# Fitting a nanobody to a Deinococcus antibiotic biosynthesis monooxygenase

The starting design is a 119-residue nanobody that meets its target, an antibiotic biosynthesis monooxygenase from Deinococcus, with all three binding loops (CDR1, CDR2 and CDR3). All structures and binding outcomes here are computed predictions, not measurements.

Target sequence: MHPKHIHYLEGRGEQAEGLLLAFLQRLGSEPGLLGAYLLAAPTQPDVWLLESHWEGEVPVLDIPQGYQHWSFEVRAALGEGGQAT

Starting design: QVQLAETGGGLVQPGGARTLSCAASESLSSIFYMGWYRQAPGKPRELVAEIGNAGRTYYGDSLKGRFTISRDNAANTVNLQMNNLAPEDTALYYCNAEKVDIDDVDDYWGQGTQVTVSS

Numbering runs sequentially along each chain, without an antibody scheme. In CDR1, Phe32 rests against a target loop at Asp62, Ile63 and Pro64, while Tyr33 spans target Arg26 and Asp62. In CDR2, the backbone of residues 53 to 55 hydrogen-bonds to that same Asp62. Binder Glu50 and Glu98 form salt bridges with Arg26, which sits on a target helix, and binder Arg56 pairs with target Glu30. CDR3 reaches target Gln15, Leu19 and Pro64.

Each step changes the binder's parent sequence, meaning the best design so far. Only changes that improve on it are carried forward.

## Step 1: Position 32

Changing phenylalanine 32 to methionine is predicted to weaken binding. Methionine still meets target Asp62, Ile63 and Pro64, but binder Tyr33 and Gly55 lose their hydrogen bonds to Asp62, while Tyr58 gains one. A flexible chain may brace this region less well than a ring.

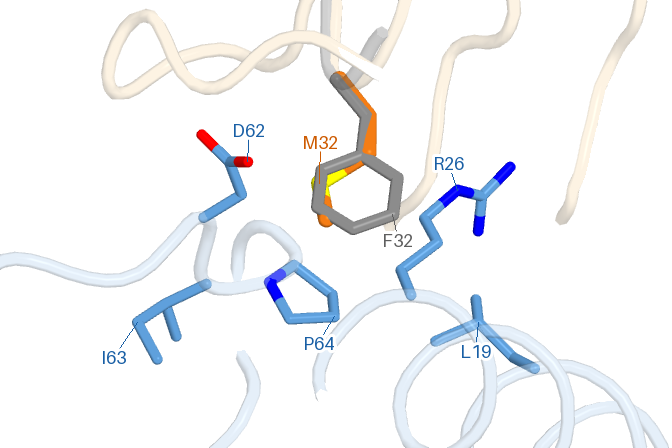
Phenylalanine 32 to methionine, with the old side chain gray, the new one orange and target residues, including Asp62, Ile63 and Pro64, blue. Throughout, dashed lines are the polar contacts of just the one model drawn; the text counts only contacts that most of the models share.

## Step 2: Position 32

Changing phenylalanine 32 to tyrosine is predicted to strengthen binding, and it enters the parent sequence. The ring keeps its contacts, reaches target Leu19 and adds a hydrogen bond to the Asp62 backbone, so the hydroxyl plausibly helps seat it. Binder Ser29 and Tyr58 also gain hydrogen bonds, to target Gln65 and Glu30 respectively.

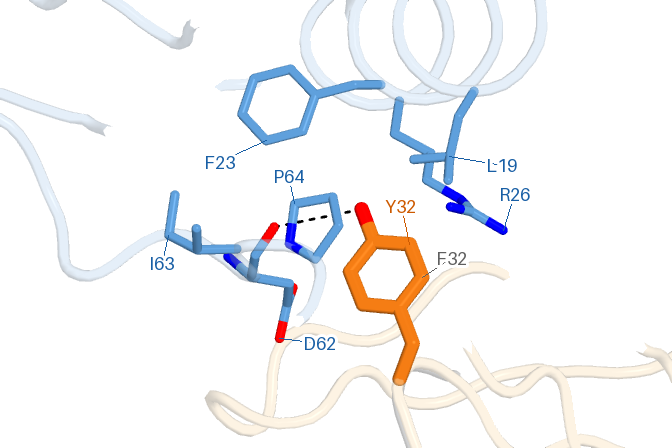
Phenylalanine 32 to tyrosine, beside target Leu19, Asp62 and Pro64.

## Step 3: Positions 33, 53 and 54

This step changes tyrosine 33 to leucine, asparagine 53 to glycine and alanine 54 to serine. Predicted binding is weaker. Leu33 only grazes target Arg26 and gives up Asp62, and Gly53 loses asparagine's hydrogen bond to the target's Ile63 backbone. A new bond from Ser54 to Asp62 apparently cannot compensate, though the three effects are inseparable.

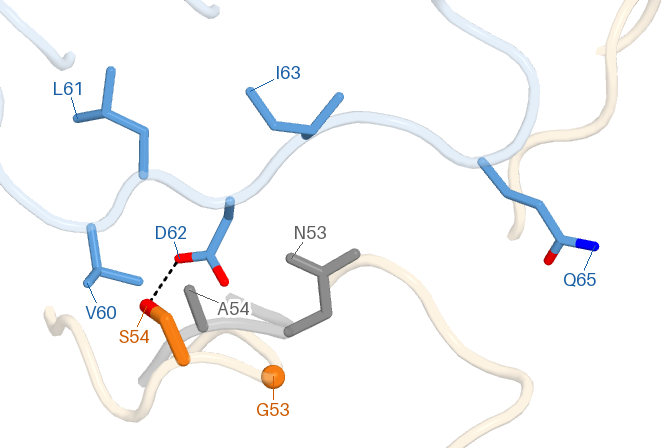
Alanine 54 to serine and asparagine 53 to glycine, near target Val60, Asp62 and Ile63.

## Step 4: Positions 33 and 56

Together, tyrosine 33 to tryptophan and arginine 56 to asparagine are expected to help, and both are kept. Trp33 covers target Arg26 and Asp62 without tyrosine's hydrogen bond. Asn56 trades the salt bridge with target Glu30 for a hydrogen bond to Asp62. A broad ring suits arginine's flat, charged end, but either change could account for the gain.

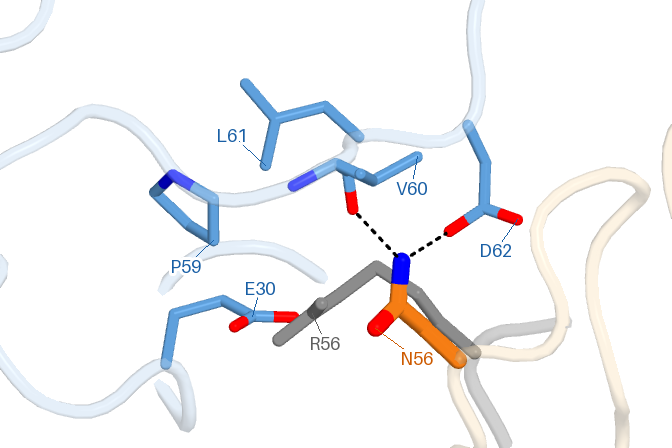
Arginine 56 to asparagine, with target Glu30, Val60 and Asp62.

## Step 5: Positions 33 and 100

With tryptophan 33 changed to glutamate and valine 100 to tyrosine, the design is predicted to bind far worse. It cannot be placed reliably, so its contacts are unknown. Glutamate would put negative charge near target Asp62, and tyrosine might crowd the space by target Leu19 and Pro64.

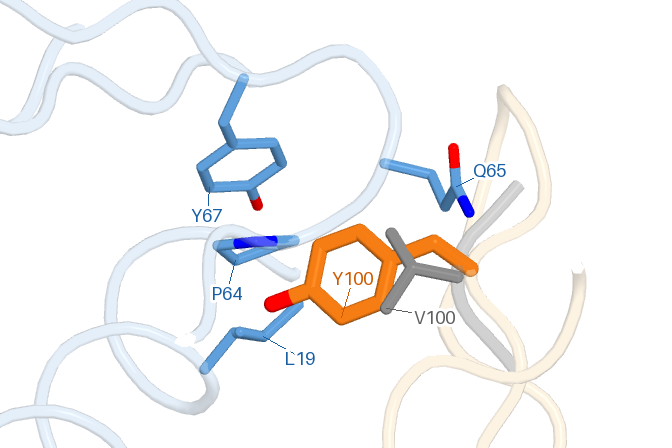
Valine 100 to tyrosine, overlaid on the parent's pose near target Leu19 and Pro64.

## Step 6: Positions 30, 32 and 100

Serine 30 to tyrosine, tyrosine 32 to isoleucine and valine 100 to alanine are jointly expected to hurt. Tyr30 makes fuller contact with target Gln65, but Ile32 loses target Leu19, Ile63 and the bond to Asp62, and Ala100 no longer reaches Pro64. Binder Trp33 shifts its contacts toward the target helix, and Glu98 loses its salt bridge. The smaller side chains may let the interface slip.

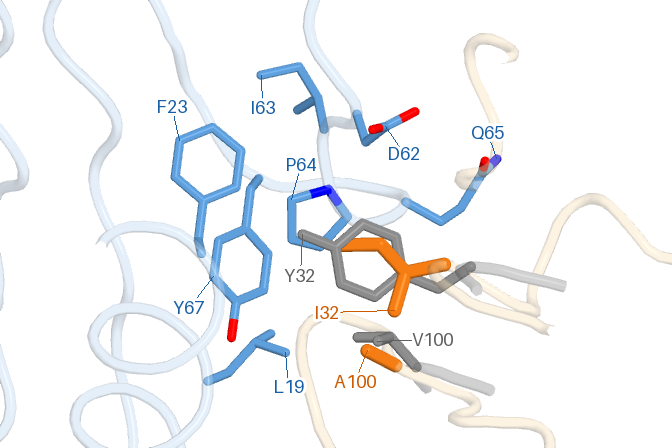
Tyrosine 32 to isoleucine and valine 100 to alanine, around target Leu19, Ile63 and Pro64.

## Step 7: Positions 32 and 33

Returning tyrosine 32 to phenylalanine and tryptophan 33 to tyrosine gives weaker predicted binding. Tyr33 regains its hydrogen bond to target Asp62, but binder positions 32 and 55 lose theirs. This agrees with steps 2 and 4 without showing which ring matters more.

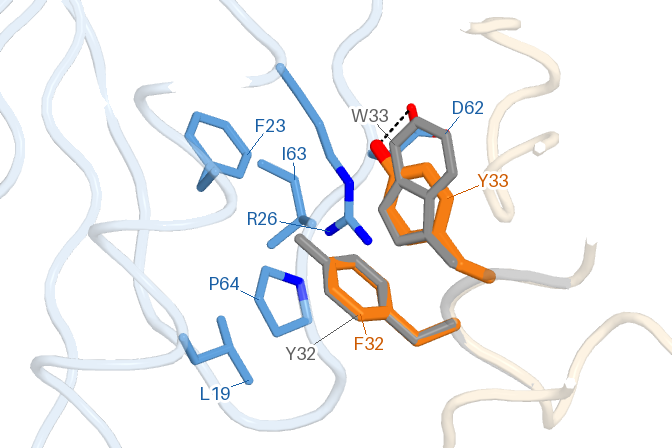
Tyrosine 32 to phenylalanine and tryptophan 33 to tyrosine, with target Leu19, Arg26 and Asp62.

## Step 8: Position 58

Changing tyrosine 58 to leucine leaves predicted binding about the same, so the parent sequence stands. This CDR2 residue keeps its contact with target Arg26 and drops Gln25, suggesting that the ring's extra reach adds little.

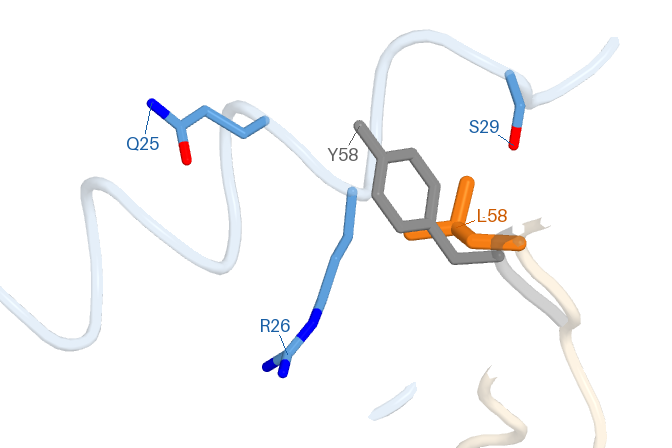
Tyrosine 58 to leucine, beside target Gln25, Arg26 and Ser29.

## Step 9: Positions 52, 53 and 57

The changes are glycine 52 to arginine, asparagine 53 to tyrosine and threonine 57 to valine. Predicted binding is much weaker, and no dependable arrangement of the complex emerges. In the parent, Gly52 lies near target Asp62 and Asn53 bonds to Asp62 and Ile63, so bulky replacements may obstruct CDR2's close approach.

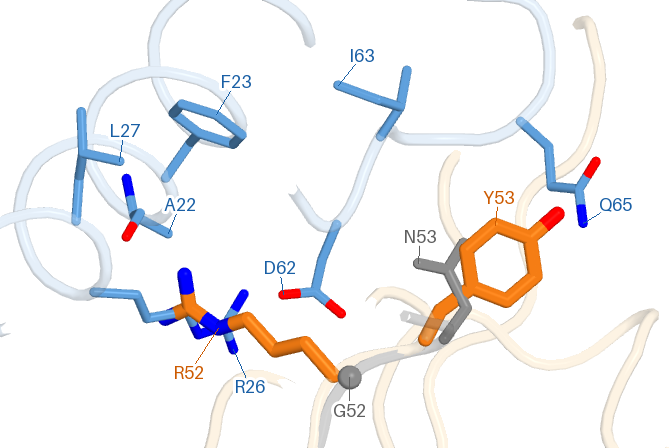
Asparagine 53 to tyrosine and glycine 52 to arginine, overlaid on the parent's pose near target Arg26, Asp62 and Ile63.

## Step 10: Positions 53 and 56

Changing asparagine 53 to serine and asparagine 56 to isoleucine is expected to hurt greatly. Ser53 keeps its backbone bond to target Asp62 but loses the bond to Ile63. Ile56 lies against target Glu30, Leu61 and Asp62, yet cannot reproduce asparagine's hydrogen bonds. Nonpolar contact seems a poor substitute on this acidic patch, although the serine may share the blame.

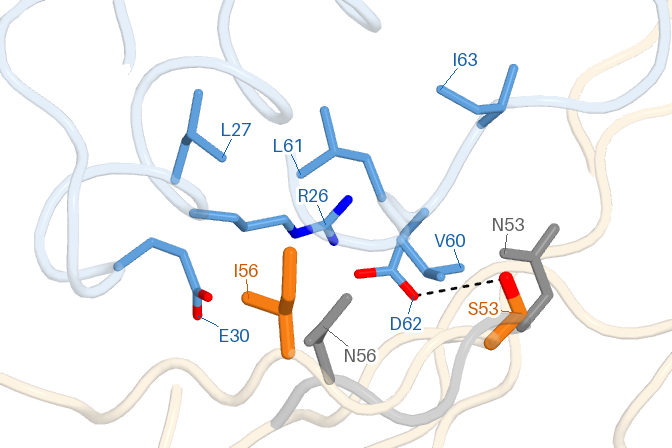
Asparagine 56 to isoleucine and asparagine 53 to serine, with target Glu30, Val60, Asp62 and Ile63.

## Step 11: Position 58

Changing tyrosine 58 to arginine makes little difference to predicted binding and is not kept. Arg58 still contacts target Arg26, despite bringing like charges together. The contacts do not explain why this is tolerated.

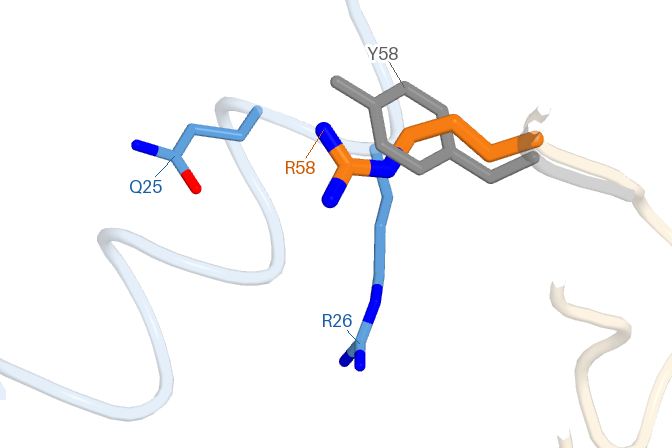
Tyrosine 58 to arginine, next to target Gln25 and Arg26.

## Step 12: Positions 56, 99 and 102

This step changes asparagine 56 to arginine, lysine 99 to leucine and isoleucine 102 to glutamate. The variant is predicted to bind better and becomes the parent sequence. Arg56 now forms salt bridges with target Glu30 and Asp62, and bonds to the Arg26 backbone. In CDR3, Asp101 and the Glu102 backbone gain hydrogen bonds to target Gln65, while position 99 still makes no lasting contact. Either loop could supply the gain, but arginine's return cautions against crediting step 4 to its removal.

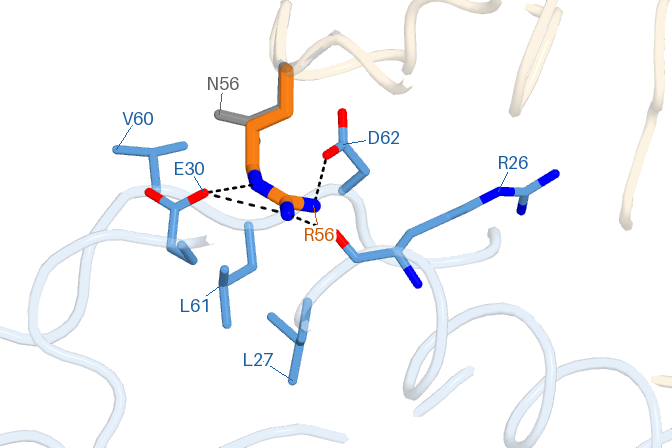
Asparagine 56 to arginine, among target Arg26, Glu30 and Asp62.

## Step 13: Positions 58 and 100

Changing tyrosine 58 to isoleucine and valine 100 to tyrosine weakens predicted binding. Ile58 retains target Arg26 and Tyr100 retains Leu19 and Pro64, but CDR3 loses its bonds to target Gln65, and binder Val105 leaves Leu19. Since position 58 has been tolerant, the likelier cause is the larger residue 100 displacing its loop.

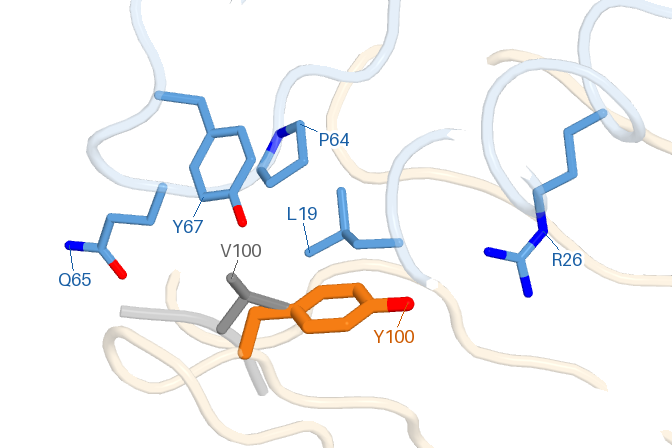
Valine 100 to tyrosine, near target Leu19, Pro64 and Gln65.

## Step 14: Position 50

Changing glutamate 50 to glycine makes predicted binding far weaker. The salt bridge from this position to target Arg26 disappears. Binder Arg56 also loses its bond to Arg26, and Trp33 and Gly55 let go of target Asp62. This single change isolates Glu50 as important, probably both for its charge and for keeping its neighbors aligned.

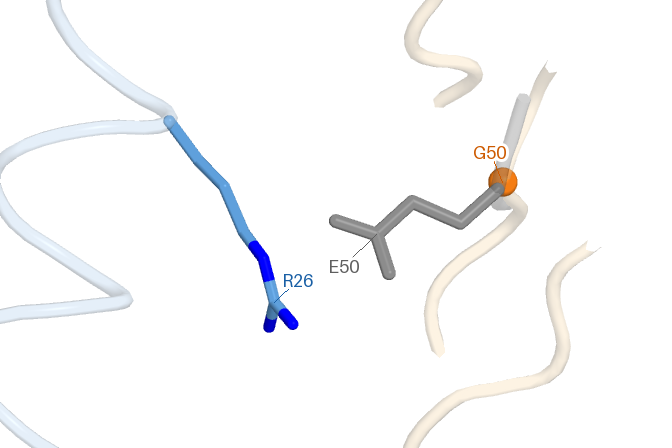
Glutamate 50 to glycine, with target Arg26.

## Step 15: Position 55

With glycine 55 changed to glutamate, predicted binding is essentially unchanged, and glycine stays. The hydrogen bond to target Asp62 comes from the binder's backbone and survives. The added acid presumably points away from Asp62.

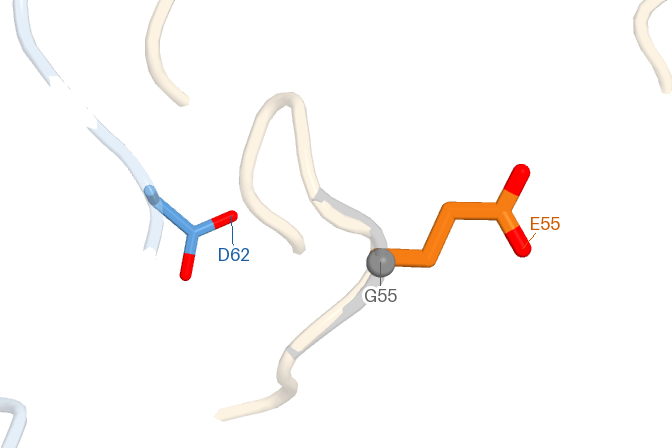
Glycine 55 to glutamate, beside target Asp62.

## Step 16: Positions 100, 102 and 103

Valine 100 to alanine, glutamate 102 to proline and aspartate 103 to arginine are together expected to hurt badly. Ala100 loses target Leu19. Pro102, which has no backbone NH, loses the bond to target Gln65, as does binder Asp101. Asp103 bonds to the target backbone at Glu14 and Gln15, where a helix begins, whereas Arg103 merely brushes Gln15. Helix starts generally favor negative charge, so the reversal may contribute.

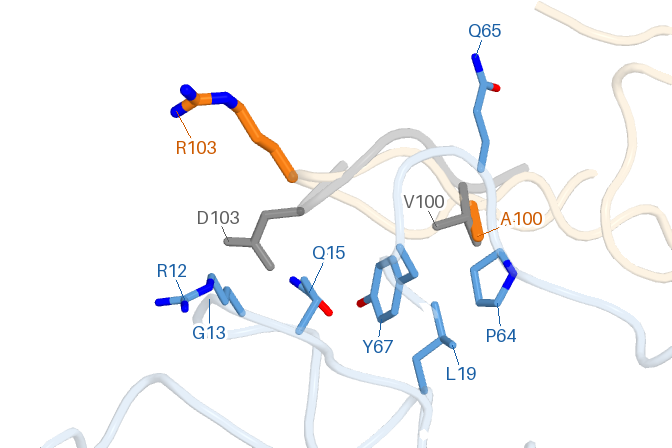
Valine 100 to alanine and aspartate 103 to arginine, with target Gly13, Gln15, Leu19 and Pro64.

## Step 17: Positions 58, 104 and 105

The changes are tyrosine 58 to leucine, aspartate 104 to threonine and valine 105 to isoleucine. Predicted binding is stronger, and all three are kept. Thr104 picks up target Gln15, and Ile105 holds Leu19 as binder Val100 releases it. Target Gln65 now bonds to the CDR1 backbone at Ser29 and Ile31 instead of CDR3, whose Glu102 bonds to target Tyr67. Leu58 alone is neutral in step 8, which points tentatively to the CDR3 pair.

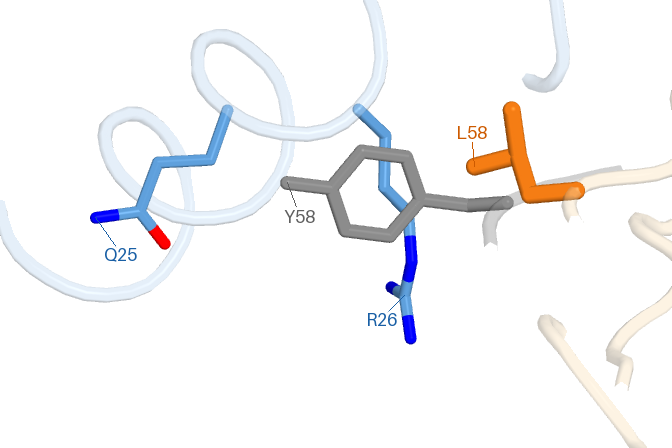
Tyrosine 58 to leucine, beside target Gln25 and Arg26.

## Step 18: Positions 55, 56 and 58

Changing glycine 55 to isoleucine, arginine 56 to lysine and leucine 58 to glutamate yields a design predicted to bind far worse. Its placement is too uncertain to read contacts from. Lysine may fail to span target Glu30 and Asp62, or branched isoleucine may strain the CDR2 turn, but neither idea is tested alone.

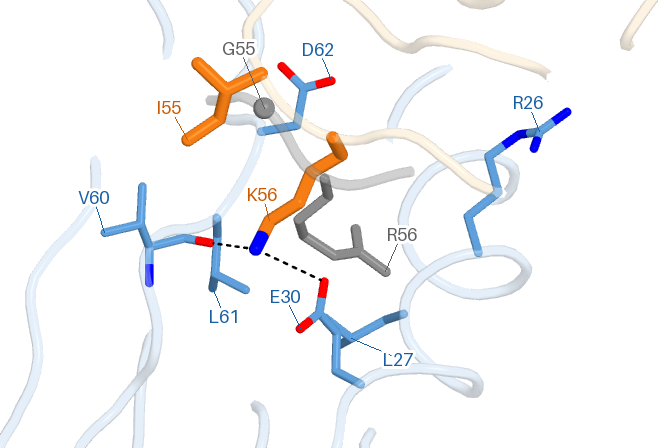
Arginine 56 to lysine and glycine 55 to isoleucine, near target Arg26, Glu30 and Asp62.

## The resulting design

The best design comes from step 17 and is predicted to bind far better than the start, with a confidently modelled interface. Its new residues are Tyr32, Trp33, Leu58, Leu99, Glu102, Thr104 and Ile105.

Final sequence: QVQLAETGGGLVQPGGARTLSCAASESLSSIYWMGWYRQAPGKPRELVAEIGNAGRTLYGDSLKGRFTISRDNAANTVNLQMNNLAPEDTALYYCNAELVDEDTIDDYWGQGTQVTVSS

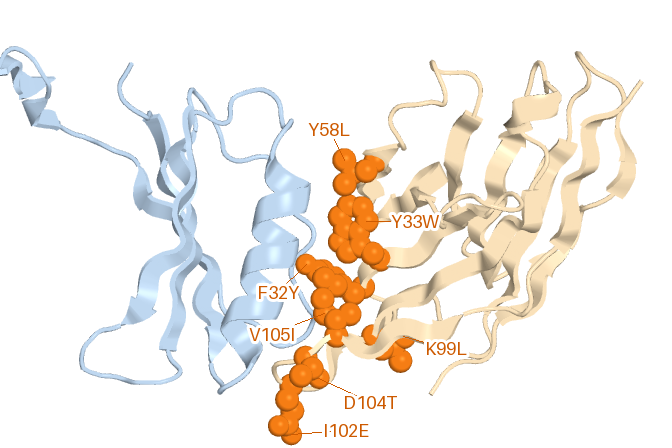
The final complex, with the target pale blue, the binder pale orange and side chains that differ from the start as orange spheres.

## What this target wants

The predictions favor a binder organized around target Arg26 and the loop from Asp62 to Gln65. In CDR1 they favor large aromatics: tryptophan at 32's neighbor, position 33, and tyrosine at 32 itself, although its hydrogen bond is absent from the final model. They also favor glutamate at 50 opposite Arg26, asparagine at 53 in a compact turn whose backbone holds Asp62, and a hydrogen-bonding residue at 56, with arginine reaching both target acids.

In CDR3, the favored pattern is medium-sized nonpolar residues at 100 and 105 for target Pro64 and Leu19, with aspartate at 103 and threonine at 104 near target Gln15. Only the preferences at 32 and 50 rest on single changes; the others are inferred from combinations.

Positions 55 and 58 tolerate the single changes tried. The predictions argue against removing Glu50, giving up the CDR1 rings, crowding positions 52 and 53, stripping CDR2 of its hydrogen bonds, resizing Val100 or reversing the charge at 103.